User: The target is a DUF6036 domain-containing protein from Acidobacteriota.

Target sequence: MTPLEETLLKAARFFQEEGIPYMLVGGLANAVWGEPRATVDVDFTVWVEEARIGEVVGRIARVFSPLPGDPVAFVQQTRVLPVESQNGVRVDVIFGLLPFEREALGRSVPVEMAGFSVQVVSPEDLVLMKIVSERVQDLEDARAVVRRQRGRLDLDYLRPRVQELARLLDKPEIYERFCLWLESGNPGGGGFSAS

Starting minibinder: MDEEFEKLKKEMEYVLSLLKKIAKNGESWYKIYPLYFNLMDLIISLVWLAFETDDEEDKEKIYKFLEEFGEKVNEFLKWFEER

Co-folded model of the target and the binder:
Amino acid sequence: MTPLEETLLKAARFFQEEGIPYMLVGGLANAVWGEPRATVDVDFTVWVEEARIGEVVGRIARVFSPLPGDPVAFVQQTRVLPVESQNGVRVDVIFGLLPFEREALGRSVPVEMAGFSVQVVSPEDLVLMKIVSERVQDLEDARAVVRRQRGRLDLDYLRPRVQELARLLDKPEIYERFCLWLESGNPGGGGFSAS
Amino acid sequence: MDEEFEKLKKEMEYVLSLLKKIAKNGESWYKIYPLYFNLMDLIISLVWLAFETDDEEDKEKIYKFLEEFGEKVNEFLKWFEER
């Protein structure tokens, strides 16, 4: 088992044992649902009430080494706690304080990893997070998730949300792009080649 | 490093501006949360850049921006929750 996998499982077990709602996000979640890319860290979102930030930081600090000099203040300012495992792997813990973050955690998917069930961000929410990005790599990641998960996605949830985001941002290409990813070929536009 | 830092700053400020634009139209959190998650990814990227930066002056610039930007985000969140 790689240091990255060991760290992922150690953190997921810790959050479960401590009763801290969590989900795997970031590059490793992308590897679960879409196309794997090289990644060097483990990212999680956890649910934490604002009043309990200090308590939860203290519990995490017993198992992982916080990188900021004042971890509680850092979380209060950035919503992120970067820590390091004993094996040198970095873990980024996003402190989810808002109701929609708890709802996203409620949609998280259990995925079996080395005999342990890890909560992973839903593939639908991962697409939503990435499809609004200006970064080409995030759009490629979203495309890969849509294609690999074709037939398994909750389109009643995902389609209207992508469409609404396109409307709210005044970027119709977001929805047009999503629709193209869902289909194997465009009627009327497919197959033309300059070759 | 200065090129990557400037790029991240611009991306973060842009995404926050989009969040504010949408929120002013009376939209609920459930319609704008993907942008908020996107913003969290950018914050993580900048935190990572800060820890990878060896030059103490450059590192201090990144931490100062993170603090200032974090205050802007917290002000937005408070406003949004109270509206």
């Amino acid at each position: 088992m790689t240091p990255l996998e060991e760290t992922l499982l150690k953190a997921a077990r810790f959050f479960q044992e401590e009763g801290i709602p969590y989900m795997l996000v970031g590059g490793l979640a992308n590897a679960v649902w879409g196309e794997p890319r090289a990644t060097v860290d483990v990212d999680f979102t956890v649910w934490v009430e604002e009043a309990r930030i200090g308590e939860v930081v203290g519990r995490i600090a017993r198992v992982f080494s916080p990188l900021p000099g004042d971890p509680v203040a850092f979380v209060q300012q950035t919503r992120v706690l970067p820590v390091e495992s004993q094996n040198g792997v970095r873990v980024d813990v996003i402190f989810g304080l808002l109701p929609f973050e708890r709802e996203a955690l409620g949609r998280s998917v259990p995925v079996e990893m080395a005999g342990f069930s890890v909560q992973v961000v839903s593939p639908e929410d991962l697409v939503l997070m990435k499809i609004v990005s200006e970064r080409v790599q995030d759009l490629e990641d979203a495309r890969a998730v849509v294609r690999r998960q074709r037939g398994r996605l909750d389109l009643d949830y995902l389609r209207p949300r992508v469409q609404e985001l396109a409307r709210l941002l005044d970027k119709p290409e977001i929805y047009e792009r999503f629709c193209l990813w869902l289909e194997s070929g465009n009627p009327g536009g497919g197959g033309f080649s300059a070759s | 490093m200065d090129e990557e830092f400037e790029k991240l700053k611009k991306e973060m400020e842009y995404v926050l501006s989009l969040l504010k634009k949408i929120a002013k139209n009376g939209e609920s959190w459930y319609k704008i949360y993907p942008l908020y998650f996107n913003l969290m990814d950018l914050i993580i990227s900048l935190v990572w850049l800060a820890f990878e930066t060896d030059d103490e002056e450059d590192k201090e610039k990144i931490y100062k921006f993170l603090e200032e930007f974090g205050e802007k985000v917290n002000e937005f969140l408070k406003w949004f929750e109270e509206r």

Expert: All structures and binding effects here are computed, not measured.

User: The first step is L42H with I44V. The binder's Leu42 grazes target Arg135, and its Ile44 rests on target Val80, Asp92 and Ile94. Would this be expected to raise or lower binding?

Expert: Raise it, most likely, so this becomes the baseline. Val44 keeps the same partners, while His42 hydrogen-bonds to target Arg135, which also gains a salt bridge with binder Asp41. A polar neighbour may suit that arginine, though neither mutation is tested alone.

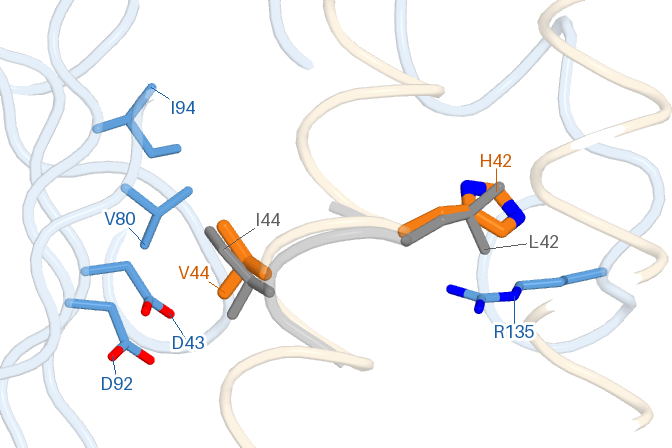
I44V and L42H (old side chains gray, new orange) with target Val80, Ile94 and Arg135 (blue). In every panel, a dashed line is a polar contact in that particular model; only those that persist from model to model count as bonds in the text.

User: What is the predicted effect of E52D, E71K and E81L? Glu52 pairs with target Arg90, Glu71 has no lasting partner, and Glu81 brushes target Leu98.

Expert: Neutral, so the baseline stays. Asp52 loses the salt bridge, Lys71 stays free, and Leu81 settles against target Leu98. The loss and gain may cancel.

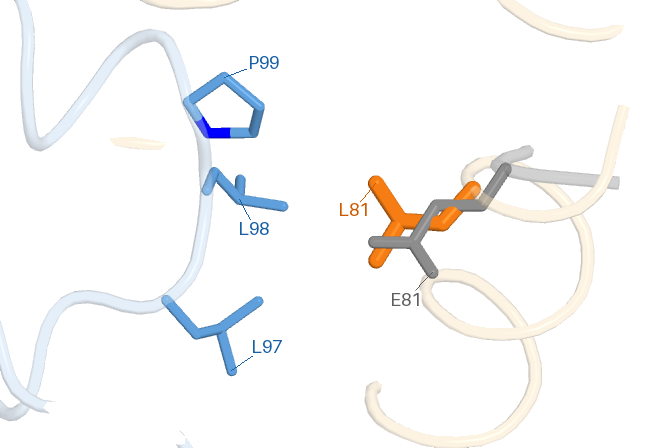
E81L beside target Leu97, Leu98 and Pro99.

User: Estimate how Y36F, G70A and N74G affect binding. Tyr36 lies against target Leu98 and Phe100, Gly70 skims target Gln77, and Asn74 hydrogen-bonds to the target's Arg79 and Gln76 backbone.

Expert: They likely impair it, and are dropped. Phe36 keeps its partners and Ala70 meets target Gln77, but Gly74 loses both hydrogen bonds. That loss, with glycine's weak helix preference, is a plausible cause.

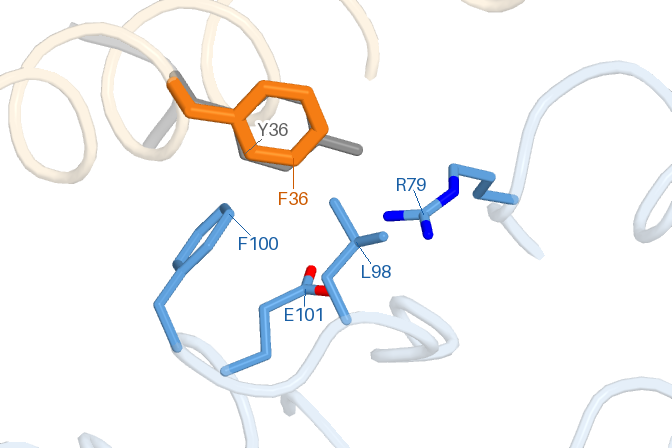
Y36F beside target Leu98 and Phe100.

User: Would K31S with G70A give a stronger or weaker binder? Lys31 forms a salt bridge with target Glu164, and Gly70 skims target Gln77.

Expert: Neither; predicted binding is comparable, and the baseline stands. Ser31 gives up the bridge, while Ala70 contacts target Gln77 and Thr78. The bridge may be dispensable.

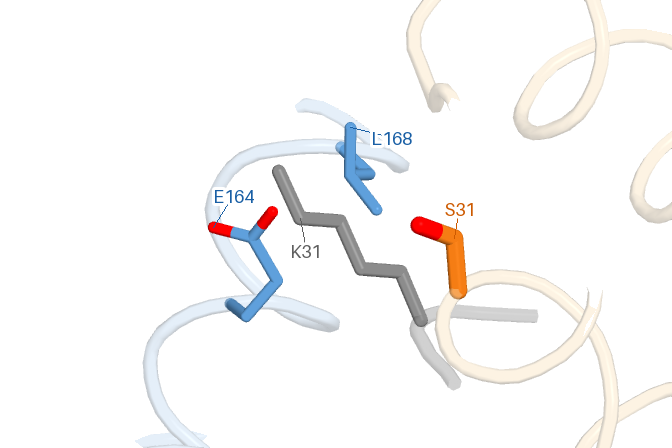
K31S near target Glu164 and Leu168.

User: Should I22L, Y30D and N38L raise or lower predicted binding? Ile22 touches target Leu168 and Leu169, and Tyr30 hydrogen-bonds to target Glu103. Asn38 touches the target's Val132 and bonds to its Met129 backbone.

Expert: Raise it, most likely, and all three join the baseline. Leu22 keeps target Leu168, Asp30 just reaches target Arg161, and Leu38 nestles against target Met129, Val132 and Ser133. This largely nonpolar patch may prefer leucine, though the credit cannot be separated.

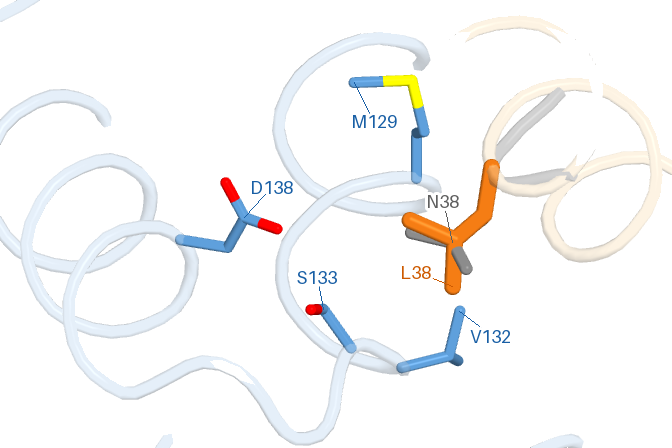
N38L among target Met129, Val132 and Ser133.

User: What is predicted for K31S with Y36H? Lys31 pairs with target Glu164, and Tyr36 covers target Leu98 and Phe100.

Expert: Neutral, and neither is kept. Ser31 again loses the bridge, and His36 retains only target Phe100. A smaller ring seems adequate there.

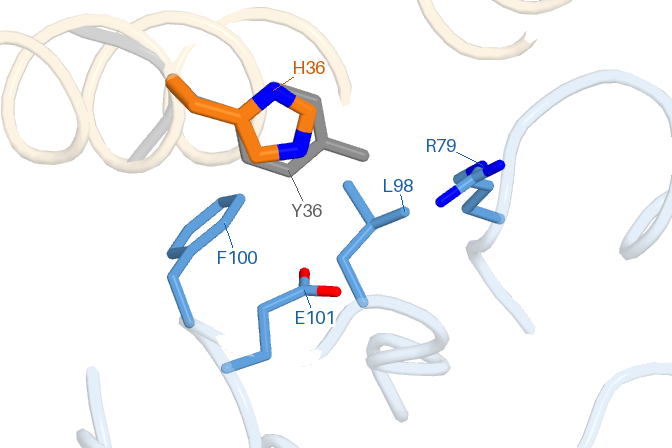
Y36H with target Leu98 and Phe100.

User: Estimate the effect of D30E and Y33N. Asp30 grazes target Arg161, while Tyr33 leans on target Phe100 and Asp125 and hydrogen-bonds to target Asp125 and Tyr157.

Expert: They likely maintain binding, leaving the baseline unchanged. Asn33 keeps only target Phe100, while the longer Glu30 forms a salt bridge with target Arg161, perhaps compensating.

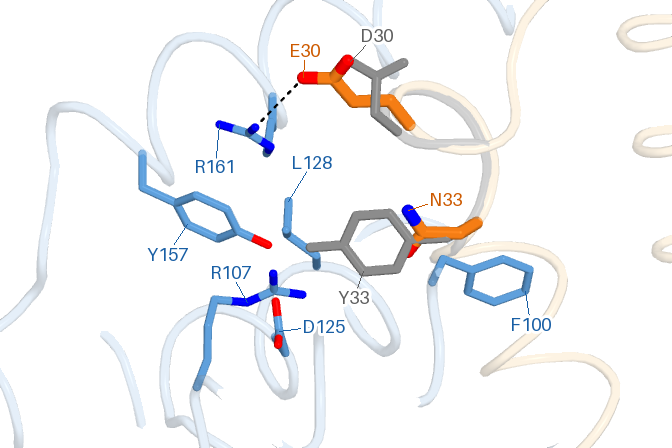
Y33N and D30E near target Phe100, Asp125, Tyr157 and Arg161.

User: Would W29F, P34G and H42L make the binder stronger or weaker? Trp29 touches target Phe100, Pro34 sits against target Leu128 and Leu165, and His42 bonds to target Arg135.

Expert: Weaker, by prediction, so they are discarded. Phe29 keeps its partner, but Gly34 makes only glancing contacts and Leu42 loses the hydrogen bond. Either loss could be responsible.

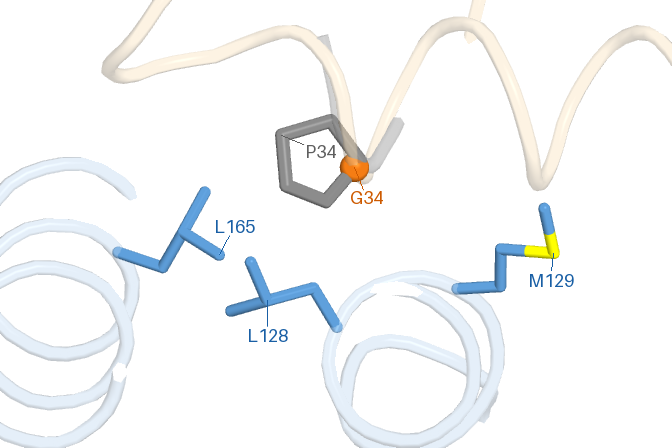
P34G beside target Leu128, Met129 and Leu165.

User: Would Y36T with L77W be expected to raise or lower binding? Tyr36 meets target Leu98 and Phe100, and Leu77 meets target Arg79 and Leu98.

Expert: Lower it sharply, most likely, so the baseline stays. Thr36 holds only target Phe100, and Trp77 only target Leu98. Binder Glu11 also loses its bridge to target Arg135. His36 shed the same contact harmlessly, so the missing ring or tryptophan's bulk may matter more.

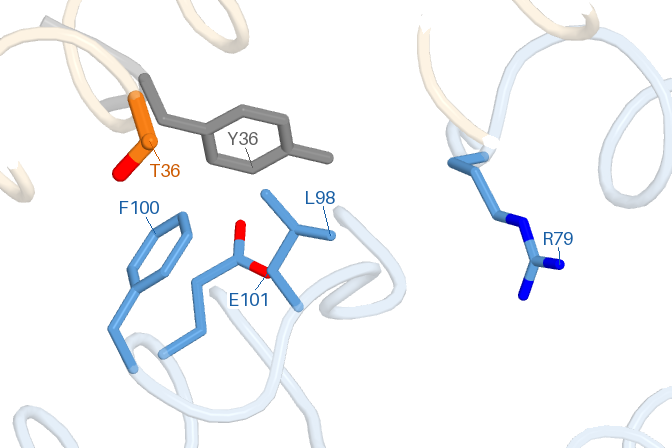
Y36T near target Leu98 and Phe100.

User: What is the computed effect of W48Q and F51I? Trp48 lies on target Arg90, and Phe51 on target Leu67, Pro68, Phe74 and Pro82.

Expert: Neutral, so neither carries forward. Gln48 hydrogen-bonds to target Asp41 and Asp92, and Ile51 touches target Leu67, Pro82 and Arg90. The polar bonds may offset lost aromatic packing.

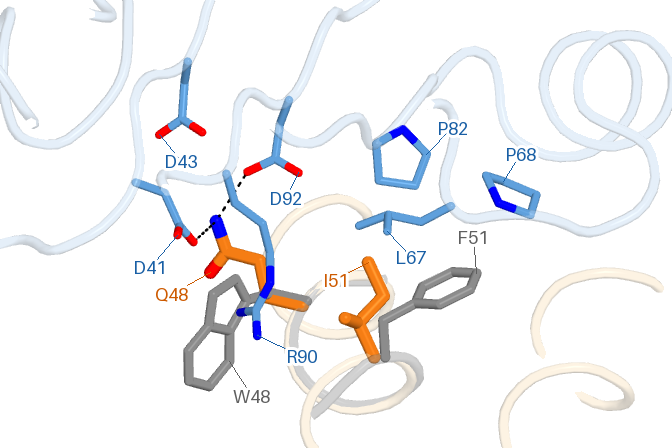
F51I and W48Q with target Asp41, Leu67, Pro82 and Asp92.

User: Estimate what E11F, L22R and F37Y do to binding. Glu11 pairs with target Arg135, Leu22 touches target Leu168, and Phe37 fits against target Phe100, Ala104 and Met129.

Expert: They likely impair it greatly, and are dropped. Phe11 forfeits the salt bridge and Tyr37 loses target Phe100, although Arg22 gains a bridge to target Glu164. A hydroxyl in a nonpolar pocket could be costly, but the other mutations may contribute.

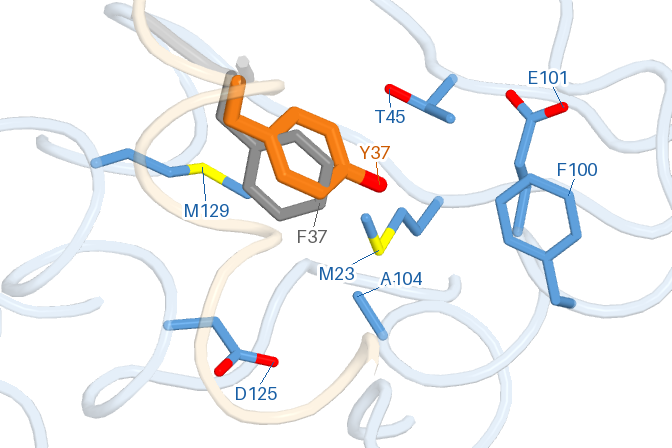
F37Y among target Phe100, Ala104 and Met129.

User: Is the binder stronger or weaker with Y33W and W48K? Tyr33 touches target Phe100 and bonds to target Asp125 and Tyr157, while Trp48 rests on target Arg90.

Expert: Neither; modelled binding is comparable, and the baseline holds. Trp33 trades its hydrogen bonds for contact with target Leu128. Lys48 forms salt bridges with target Asp41, Asp43 and Asp92, which may only repay the cost of shedding water.

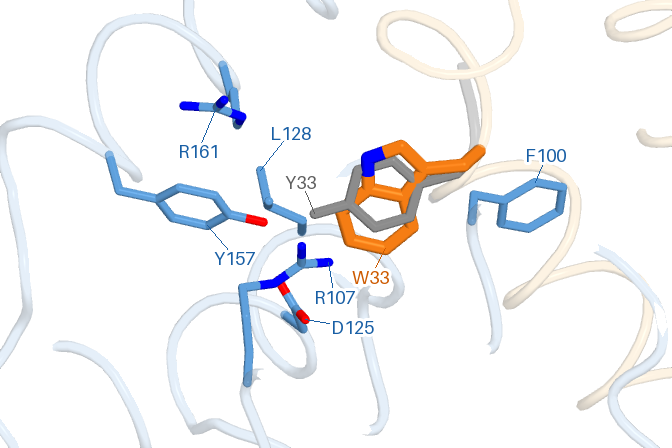
Y33W beside target Phe100, Asp125 and Leu128.

User: Should P34L with L77D raise or lower predicted binding? Pro34 contacts target Leu128 and Leu165, and Leu77 contacts target Arg79 and Leu98.

Expert: Lower it greatly, most likely, so both are rejected. Leu34 meets target Asp125, Leu128 and Met129, while Asp77 pairs with target Arg79 and still touches Leu98. Crowding at position 34, or charge against a leucine, may outweigh the new bridge.

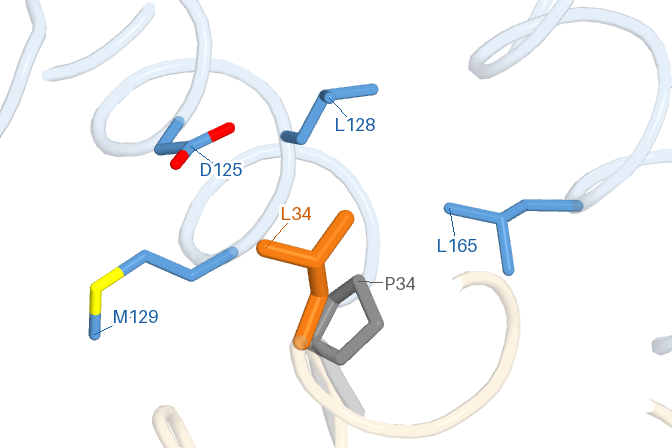
P34L with target Asp125, Leu128, Met129 and Leu165.

User: What is predicted for Y33F, F37Q and F51H? Tyr33 bonds to target Asp125 and Tyr157, Phe37 meets target Phe100, Ala104 and Met129, and Phe51 covers the patch around target Pro82.

Expert: Negative, and none is kept. Phe33 cannot form those bonds, Gln37 retains only target Met129, and His51 loses target Pro68 and Phe74. Positions 33 and 51 have tolerated change, so suspicion falls on position 37.

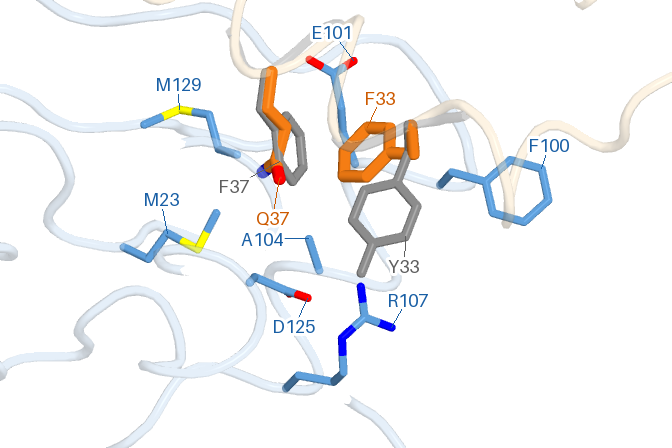
Y33F and F37Q near target Phe100, Ala104, Asp125 and Met129.

User: Estimate the effect of Y14K, V47L and N74Y. Tyr14 touches target Glu134, Val47 sits among target Phe74, Val80 and Pro82, and Asn74 bonds to target Gln76 and Arg79.

Expert: They likely impair binding, so the baseline remains. Lys14 pairs with target Glu134, but Leu47 loses target Pro82 and Tyr74 loses both hydrogen bonds. The larger side chains at 47 and 74 may fit poorly.

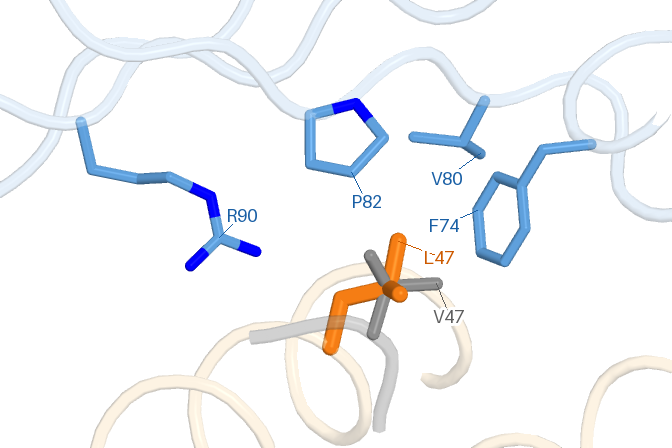
V47L among target Phe74, Val80 and Pro82.

User: Would L22R, V47A and L77M give a stronger or weaker binder? Leu22 touches target Leu168, Val47 target Phe74, Val80 and Pro82, and Leu77 target Arg79 and Leu98.

Expert: Much weaker, by prediction, so they are set aside. Arg22 adds a hydrogen bond to the target's Leu168 backbone, but Ala47 reaches only target Phe74, and Met77 only target Leu98. Lost packing is a plausible cause.

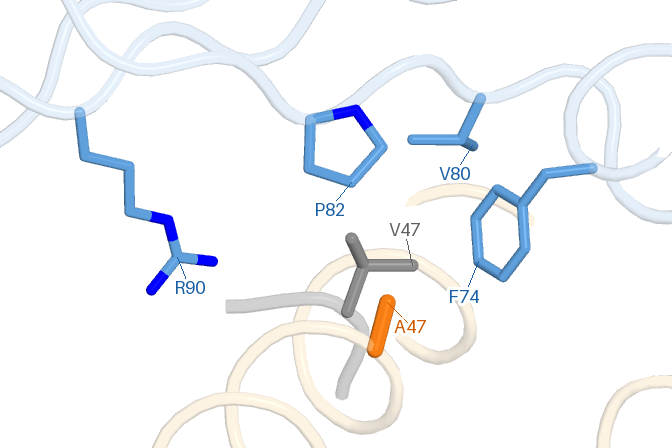
V47A beside target Phe74, Val80 and Pro82.

User: Would I43V with E67F be expected to raise or lower binding? Ile43 skims target Thr78 and Val80, and Glu67 brushes target Gln77.

Expert: Neither; binding likely stays unchanged, as does the baseline. Val43 remains peripheral, and Phe67 meets target Phe74 and Gln77, with a backbone hydrogen bond to the latter. Binder Leu66 loses target Thr78, possibly cancelling the gain.

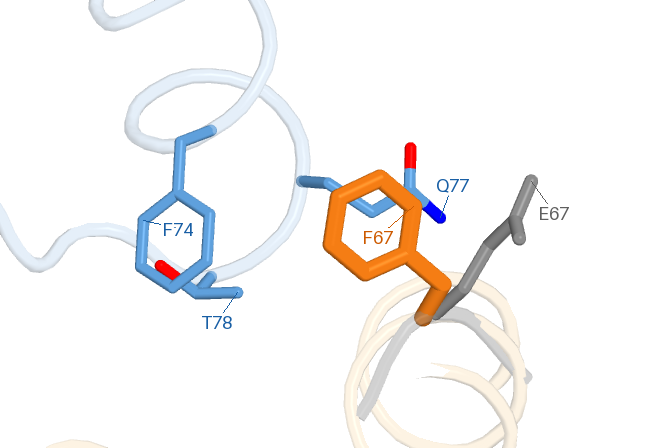
E67F near target Phe74, Gln77 and Thr78.

User: Which design is best overall?

Expert: The baseline carrying I22L, Y30D, N38L, L42H and I44V, which is predicted to bind far better than the start, with a confidently modelled interface.

Final sequence: MDEEFEKLKKEMEYVLSLLKKLAKNGESWDKIYPLYFLLMDHIVSLVWLAFETDDEEDKEKIYKFLEEFGEKVNEFLKWFEER

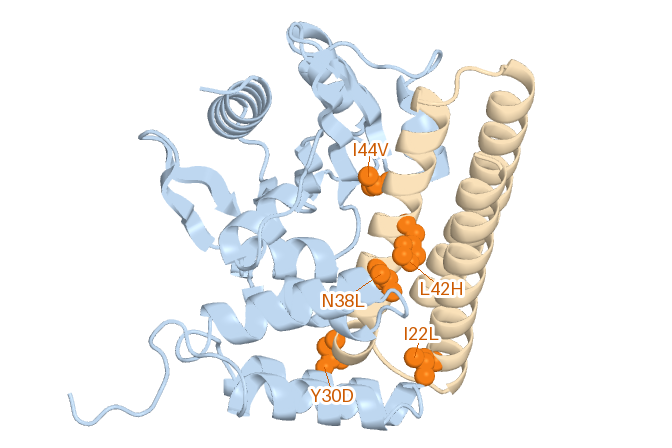
The final complex, with the target pale blue, the binder pale orange and mutated side chains as orange spheres.

User: What does this target want from a binder?

Expert: The predictions favor a closely fitted nonpolar face on the binder's second helix, though grouped mutations make each assignment an inference. That means compact Pro34 against target Leu128, Phe37 and Leu38 around target Met129, and valines at 44 and 47 by target Val80. On the flanking helices, they favor Leu22 against target Leu168 and Leu77 against target Leu98. Polar partners suit the target's arginines: binder His42 and Glu11 for Arg135, and binder Asn74 for Arg79.

Binder positions 31, 33, 48 and 51 appear more forgiving, and added salt bridges alone promise little. The predictions argue against adding polarity at 37, resizing 34 or 47, removing the ring at 36, placing arginine at 22, or replacing Asn74 or Leu77.